A binder at this site had to meet three kinds of chemistry at once: exposed aliphatic side chains on a set of strands, two lysines beside them, and a largely hydrophobic loop carrying a glutamate. The target was an LSM domain-containing protein from Bacillales, and the binder was an antibody Fv. Every statement about binding came from a computed assessment of the interface, and the structures too were modelled rather than measured.

Target sequence: MGKKGPICKFLKDYIDNEVTVTLYTGQVVSGKLVKIKDGLVVLLEAEIISPFVAESLTIVKCEDIAIVTIQTSDFNDDDDDDDDD

Starting design: VH: EVQLQESGPSLVKPSQTLSLTCSVTGDSITSRSWSWIRKFPGNKLEYMGYISALGYAGYHPSLKSRISITRDTSKNQHYLQLSSVTTEDTATYYCANEMGEYWGEGTLVTVSA VL: DIVLTQSPATLSVTPGDSVSLSCRASQSIYMLLHWYQQKSHESPRLLIKYADTLESGIPSRFSGSGSGTDFTLSINSVETEDFGMYFCQQLYTQIHTFGGGTKLEIK

Predicted starting complex, target first:
């Protein structure tokens, strides 16, 4: 059992977001974050990254993740943020 | 809203090829993977195979010699062909997206002499 | 290949009862299991994703649990519209095989 990282605790708020995870090995996995359970992360990988493979569910151990990049929607000007009103 | 509808003949003779169409509206068939599933008399479901967003197909090993799944992106349709049918292929045939969120209404196909 | 064994084959209950349906995998599939309901003359309806995530629009009386090889679908206080077939499906391999089903029927 490897060291527990806080990354998966952080990721729980980003279910259904597109994420990219970089493992301590340097391997990179991208996809929609669909589940976190039992110290594991499940990504639904888009085929556009691997044209010879159907949509794949990839399991990554939380302890193996070094870096997380969260894909946000298109750039916006925070249209719903009307703090100055 | 994503909607799927199966179409094709309801009666097929033994040894012929069963051909079905899945028409998809509300989403492009190039945006995700799609599956064919059938339900036999006796309430058993069989996952037959899939076609990916890029057009590559995979098949249940028991059907691999008889099955073909293809598509026409201009019509937003995908197709099931099952050759050399027998009465054991009598079933209700469904199309769905691969993750099982959207299903067609199903079409009963009877294989009978 | 992965075999999913559902038990019991038939479960007879009175509306208002709480029930649990079992799905057992022949090898670990982690949490990669979906649950479906299928009523007579209808298409399957996705209830639970990835062992325990409730699908949008599904009543909260449905819940899922388990990981690895042993999975449970629970229905708290069965309603008359809940009778029908229930199937589990594994998504661990590319060919997403189904279990044999459990029929939930009125006692």
């Amino acid at each position: 059992m490897g060291k527990k990282g806080p990354i998966c605790k952080f990721l729980k708020d980003y279910i259904d977001n597109e994420v990219t995870v970089t493992l301590y090995t340097g391997q990179v996995v991208s996809g929609k974050l669909v589940k976190i359970k039992d110290g594991l992360v499940v990504l639904l990988e888009a085929e556009i990254i691997s044209p010879f493979v159907a949509e794949s569910l990839t399991i990554v151990k939380c302890e193996d993740i070094a870096i997380v990049t969260i894909q946000t929607s298109d750039f916006n000007d925070d249209d719903d943020d009307d703090d100055d009103d | 809203e994503v909607q799927l509808q199966e179409s094709g003949p309801s009666l097929v003779k033994p040894s012929q090829t069963l051909s079905l169409t899945c028409s998809v509206t509300g989403d492009s068939i190039t945006s995700r993977s799609w599956s064919w599933i059938r339900k036999f008399p006796g309430n058993k479901l069989e996952y037959m195979g899939y076609i990916s967003a890029l057009g590559y197909a995979g098949y249940h090993p028991s059907l691999k010699s008889r099955i073909s799944i293809t598509r026409d992106t201009s019509k937003n349709q995908h197709y099931l062909q099952l050759s050399s049918v027998t009465t054991e292929d009598t079933a209700t045939y469904y199309c769905a997206n691969e993750m099982g969120e959207y299903w067609g209404e199903g079409t009963l196909v009877t294989v009978s002499a | 290949d992965i075999v999913l064994t559902q038990s019991p084959a038939t479960l007879s209950v009175t509306p208002g009862d709480s029930v649990s349906l079992s799905c057992r995998a022949s090898q670990s599939i982690y949490m990669l299991l979906h649950w479906y309901q299928q009523k007579s003359h209808e298409s399957p309806r996705l209830l639970i994703k990835y062992a325990d995530t409730l699908e949008s629009g599904i009543p909260s009386r449905f819940s899922g649990s388990g990981s690895g090889t042993d999975f449970t679908l629970s229905i708290n206080s069965v309603e008359t519209e809940d009778f029908g077939m229930y199937f589990c499906q594994q998504l661990y391999t590319q060919i997403h095989t189904f279990g044999g089903g459990t029929k939930l029927e009125i006692k």

Numbering is sequential along each chain; binder residues are marked VH or VL. Initially, VL Tyr30, Met31, Leu32, Tyr50 and Leu91, with VH Met99, covered the target's strands, while VL Asp52 paired with target Lys35 and Lys37. VH Tyr50 and Tyr56 lay against the loop, and VH Glu98 sat near the like-charged target Glu55.

Round 1 mutated VL Ala51 to Asp, and predicted binding was improved. The CDR-L2 alanine had made no steady contact, whereas aspartate formed a salt bridge with target Lys37. This second carboxylate by the lysines apparently outweighed a lost hydrogen bond from VL Ser67 to target Asp38. The variant became the working design.

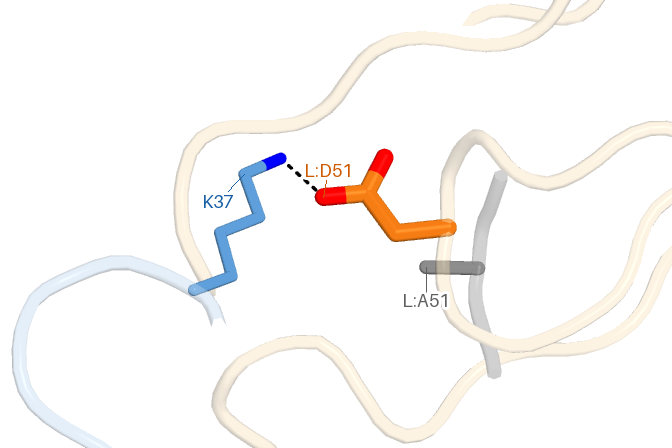
VL Ala51 to Asp beside target Lys37, with the old side chain gray, the new one orange and the target blue. Only one of the repeated predictions is pictured each time, with dashes for its possible hydrogen bonds; some don't hold up in repeat predictions, and the text doesn't count them.

Round 2 changed VL Asp51 to Tyr, with a large predicted loss. No reliable pose emerged. Tyrosine could not supply the charge that had paired with target Lys37, and its ring may also have crowded the site. Asp51 stayed.

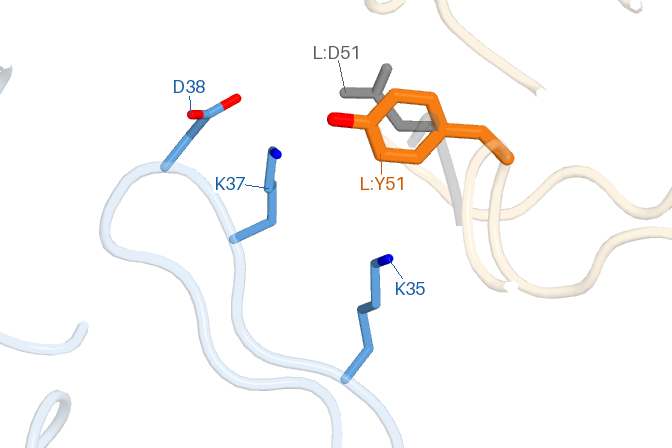
VL Asp51 to Tyr with target Lys35, Lys37 and Asp38.

In round 3, VH Ile29 to Val, VH Ser52 to Asn and VL Tyr92 to Phe together reduced predicted binding. VH position 29 made no steady contact either way, Asn52 only grazed target Val53, and VL Phe92 lost the tyrosine's faint touch on target Ile59. These small shifts did not explain the decline, and the set was dropped.

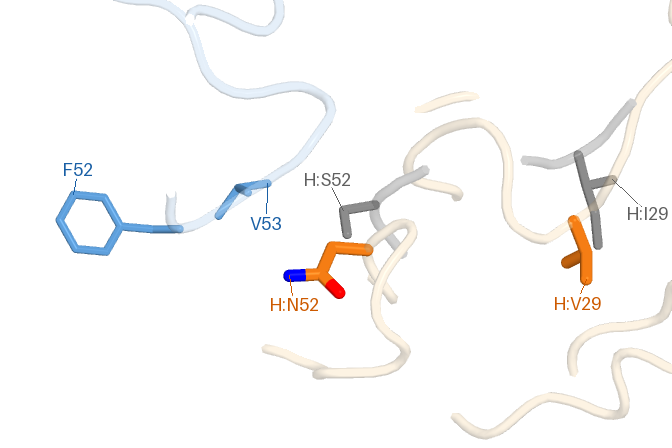
VH Ser52 to Asn and Ile29 to Val with target Phe52 and Val53.

Round 4 combined VH Ile29 to Val, Ser52 to Asn and Tyr56 to Asn; predicted affinity decreased. VH Asn52 brushed target Ala54, and VH Glu98 gained a hydrogen bond to target Ser56. VH Tyr56 had already lost steady contact in the working design, and asparagine made none either. The contacts left this loss unexplained, and nothing was kept.

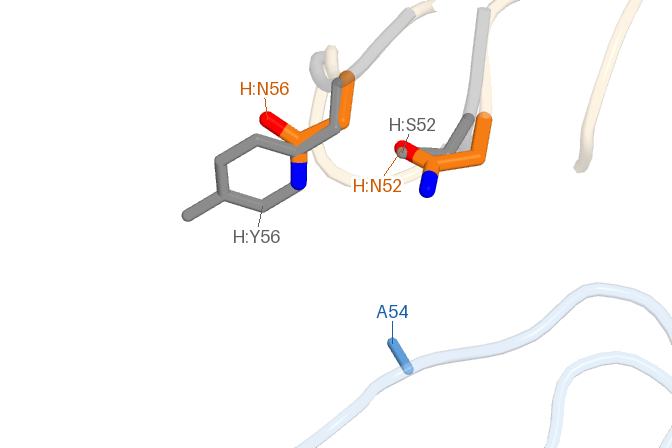
VH Ser52 to Asn and Tyr56 to Asn with target Ala54.

VH Glu98 to Lys, VH Met99 to Ile and VL Leu32 to Gly, in round 5, were expected to reduce affinity sharply. The variant could not be placed with confidence and was discarded. VH Met99 had packed against target Leu44 and Leu57, and VL Leu32 against Val42 and Ile59. Disturbing both hydrophobic contacts was a plausible cause, though the charge reversal could have contributed.

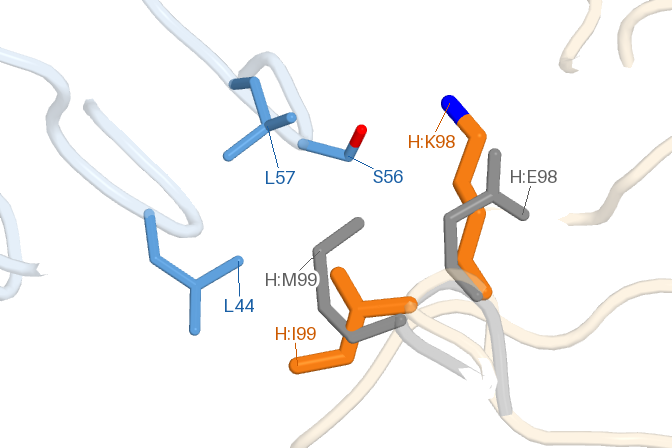
VH Met99 to Ile and Glu98 to Lys, laid onto the earlier pose, with target Leu44, Ser56 and Leu57.

Round 6 paired VL Tyr30 to Gly with VL Leu32 to Phe, and predicted affinity fell steeply. Again the pose was uncertain. Glycine removed the ring lying on target Leu40, while phenylalanine may have been too bulky for leucine's place against Val42 and Ile59. Neither CDR-L1 mutation was retained.

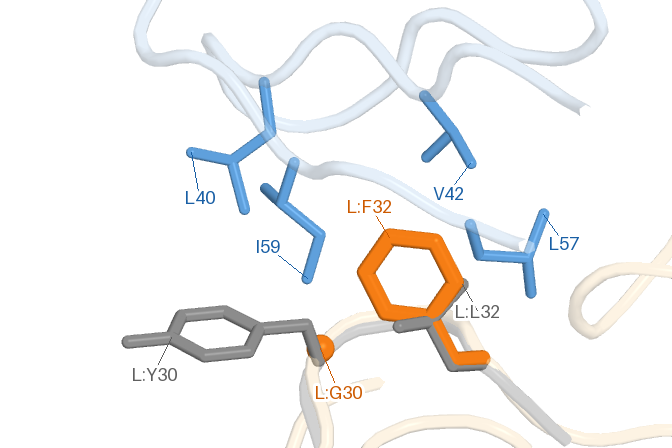
VL Leu32 to Phe and Tyr30 to Gly, laid onto the earlier pose, with target Leu40, Val42, Leu57 and Ile59.

Round 7 introduced VH Tyr56 to Asn, VH Glu98 to Tyr and VL His96 to Lys, for a predicted gain. In CDR-H3, Tyr98 packed against target Ala54 and Glu55, where glutamate had merely brushed Ser56. VH Asn56 lightly touched target Glu47 and Val53, and VL Lys96 made no steady contact. VH Tyr50 also settled against Ala54, and the VL Gly66 backbone hydrogen-bonded to Lys37. A neutral ring plausibly suited the acidic neighbor better than a carboxylate, but no mutation was isolated. All three entered the working design.

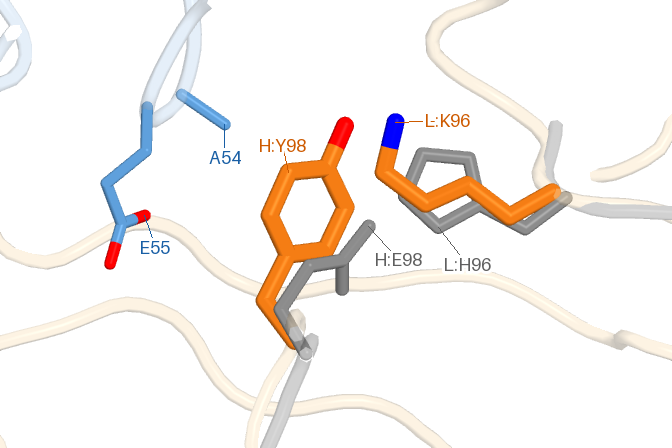
VH Glu98 to Tyr and VL His96 to Lys with target Ala54 and Glu55, the old binder laid onto the new pose.

With VH Ser33 to Thr, VL Tyr30 to Arg and VL Gln94 to Pro in round 8, predicted binding was reduced. VH Thr33 kept serine's hydrogen bonds to target Glu55 and added packing, while VL Pro94 traded a slight touch on Ala54 for one on Phe52. VL Arg30 still reached target Ile59 but left Leu40, so poorer hydrophobic cover may have been the cost. The set was dropped.

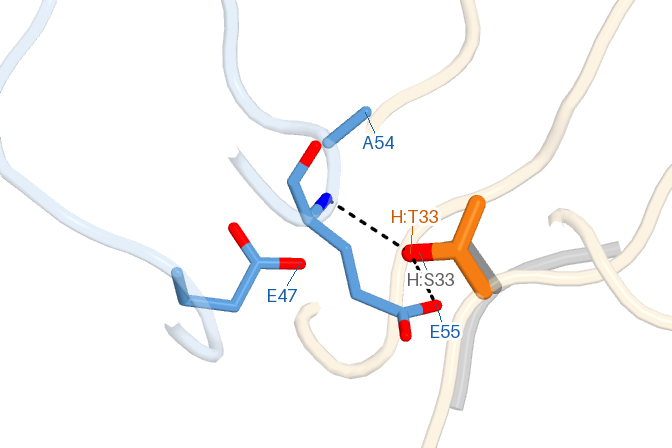
VH Ser33 to Thr with target Glu47, Ala54 and Glu55.

Round 9 tried VH Tyr98 to Arg and VL Asp52 to Glu, and predicted affinity decreased. Despite its complementary charge, arginine formed no salt bridge with target Glu55 and gave up most of the ring's packing. VL Glu52 kept both lysine salt bridges, but VL Tyr50 lost a backbone hydrogen bond to target Lys35. Either mutation could have been responsible, and neither was kept.

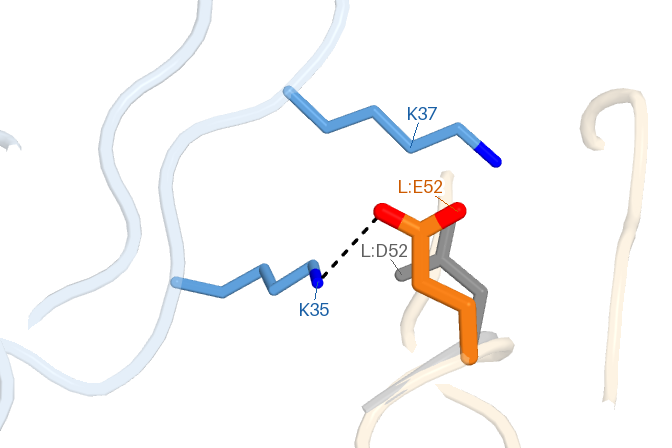
VL Asp52 to Glu with target Lys35 and Lys37.

Round 10, VH Leu54 to Phe with VL Leu91 to Val, brought a predicted loss. VH Phe54 packed on target Pro51, giving up leucine's packing and backbone hydrogen bond at Glu47, and VH Ser52 and Asn56 gained hydrogen bonds to the Pro51 backbone. The shorter VL Val91 scarcely reached target Leu57, which may have offset those additions. Both leucines stayed.

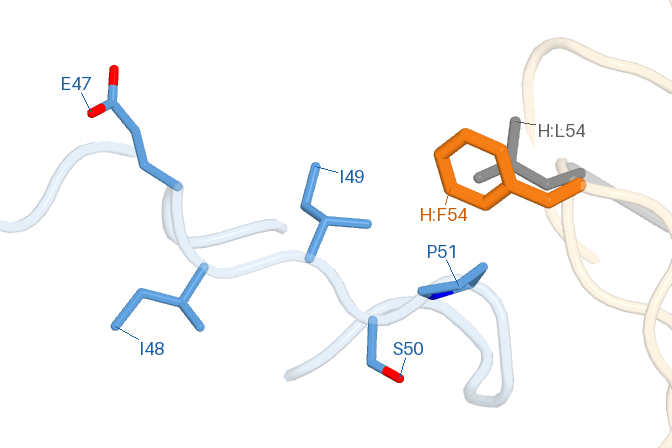
VH Leu54 to Phe with target Glu47 through Pro51.

VH Ser52 to Thr and Tyr98 to Phe left predicted binding essentially unchanged in round 11. Threonine hydrogen-bonded to the target's Pro51 backbone instead of Glu47 and Val53. Phenylalanine packed on Ala54 and Glu55 as tyrosine had, suggesting that the hydroxyl was dispensable. The working design stood.

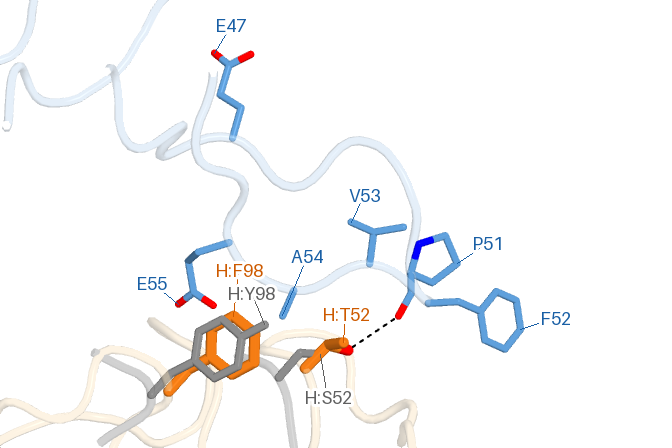
VH Ser52 to Thr and Tyr98 to Phe with target Glu47 and Pro51 through Glu55.

Round 12 changed only VH Met99 to Gln, which was expected to reduce affinity. Glutamine kept target Leu44 and hydrogen-bonded to Glu55, but lost Leu57; the VL Tyr50 backbone bond to Lys35 also disappeared. An amide seemed a poor substitute for a nonpolar chain spanning two leucines, and methionine remained.

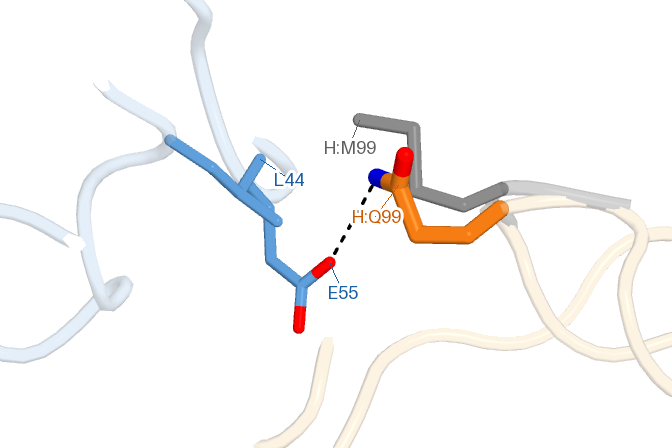
VH Met99 to Gln with target Leu44 and Glu55, the old binder laid onto the new pose.

In round 13, VH Tyr50 to Phe and VL Tyr30 to Phe made no appreciable difference to predicted affinity. VL Phe30 still covered target Leu40 and Ile59, and VH Phe50 kept Ala54 while losing Val53. The rings appeared to matter more than their hydroxyls. The tyrosines were retained.

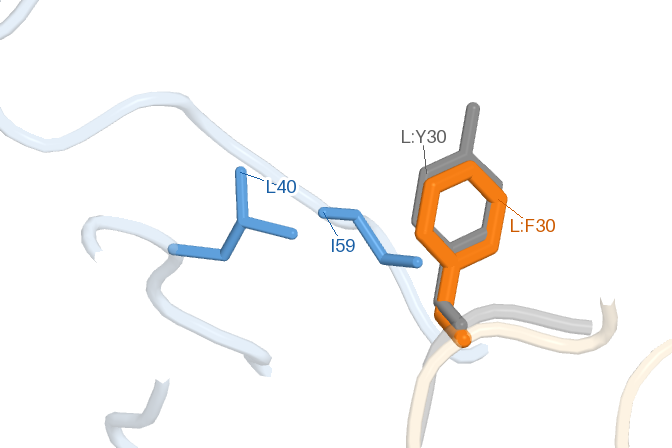
VL Tyr30 to Phe with target Leu40 and Ile59.

Round 14 made VH Leu54 to Arg and VL Leu32 to Tyr, and predicted binding was greatly reduced. With no dependable pose, new contacts could not be read. VH Leu54 had lain against target Glu47, and VL Leu32 against Val42 and Ile59. This third replacement of Leu32 suggested a close fit there, although each had come with other mutations. The variant was discarded.

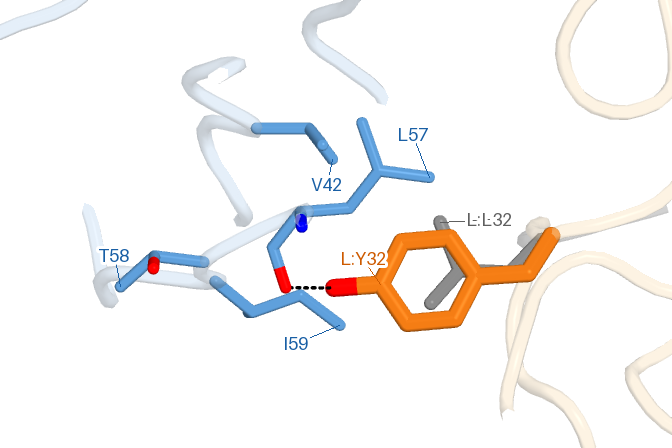
VL Leu32 to Tyr with target Val42, Leu57, Thr58 and Ile59.

Predicted affinity decreased when round 15 combined VH Ala53 to Leu with VL Asp51 to Glu. Leucine lost alanine's backbone hydrogen bond to target Glu47 and only skimmed Ala46. Glutamate preserved the Lys37 salt bridge, but the VL Gly66 bond to that lysine vanished. The larger side chains may have displaced these backbone contacts, and neither was adopted.

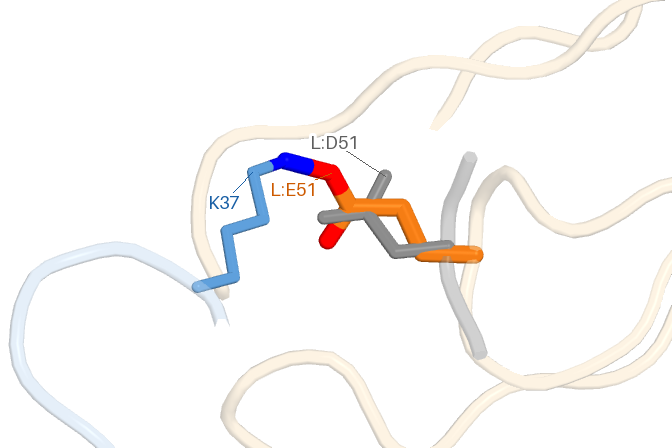
VL Asp51 to Glu with target Lys37.

Round 16 tested VH Ile29 to Val alone, with no clear change in predicted binding. Neither CDR-H1 residue steadily touched the target, and VL Leu91 lost its packing on target Leu57 without evident cost. The working design stayed as it was.

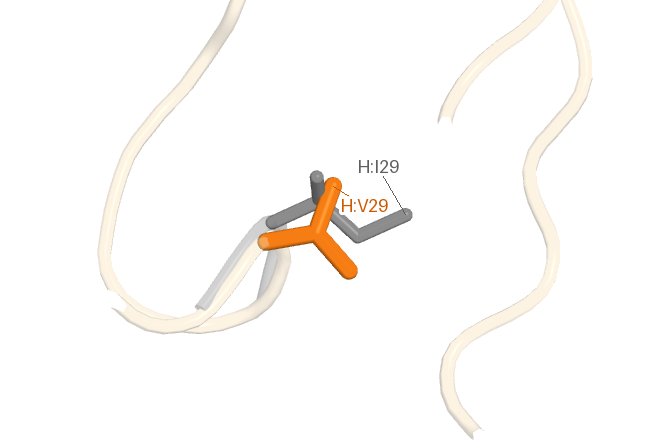
VH Ile29 to Val, with no target residue close enough to draw.

Round 17 paired VH Ile29 to Val with VH Ser52 to Asn, and predicted affinity increased. Serine had hydrogen-bonded to target Glu47 and the Val53 backbone; asparagine bonded to the backbones of both Pro51 and Val53 and packed on Val53. VH Ser33, Leu54 and Asn56 also gained loop contacts. Since Val29 alone had been neutral, Asn52 probably supplied the gain. Round 4 had included this pair but lacked VH Tyr98 and VL Lys96, so the benefit appeared to depend on context. Both mutations were kept.

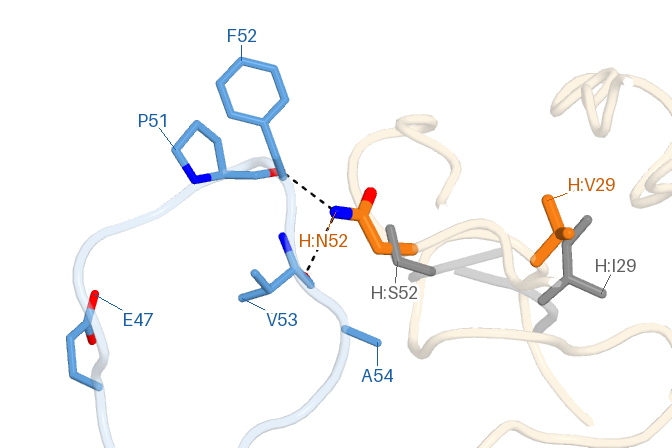
VH Ser52 to Asn and Ile29 to Val with target Glu47 and Pro51 through Ala54.

That variant was the best overall, with a confidently modelled interface and predicted binding far above that of the start. It carried VH Val29, Asn52, Asn56 and Tyr98, and VL Asp51 and Lys96.

Final design: VH: EVQLQESGPSLVKPSQTLSLTCSVTGDSVTSRSWSWIRKFPGNKLEYMGYINALGNAGYHPSLKSRISITRDTSKNQHYLQLSSVTTEDTATYYCANYMGEYWGEGTLVTVSA VL: DIVLTQSPATLSVTPGDSVSLSCRASQSIYMLLHWYQQKSHESPRLLIKYDDTLESGIPSRFSGSGSGTDFTLSINSVETEDFGMYFCQQLYTQIKTFGGGTKLEIK

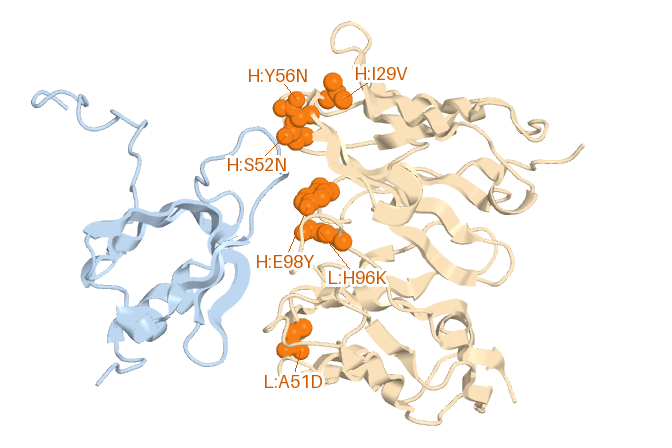
The final complex, target pale blue and binder pale orange, with side chains that differ from the start as orange spheres.

For this target, the predictions favored short acidic side chains at VL 51 and 52, facing Lys35 and Lys37. Over the hydrophobic strands they favored an aromatic ring at VL 30, leucine at VL 32 and methionine at VH 99, supported by VL Met31, Tyr50 and Leu91. At the loop they favored a neutral aromatic at VH 98 against Ala54 and Glu55, together with asparagine at VH 52 to bond with the exposed backbone. They argued against tyrosine at VL 51 and glutamine at VH 99. Less certainly, because the mutations came in groups, they also disfavored glycine or an aromatic at VL 32, glycine or arginine at VL 30, a charge at VH 98, and lengthening either VL aspartate.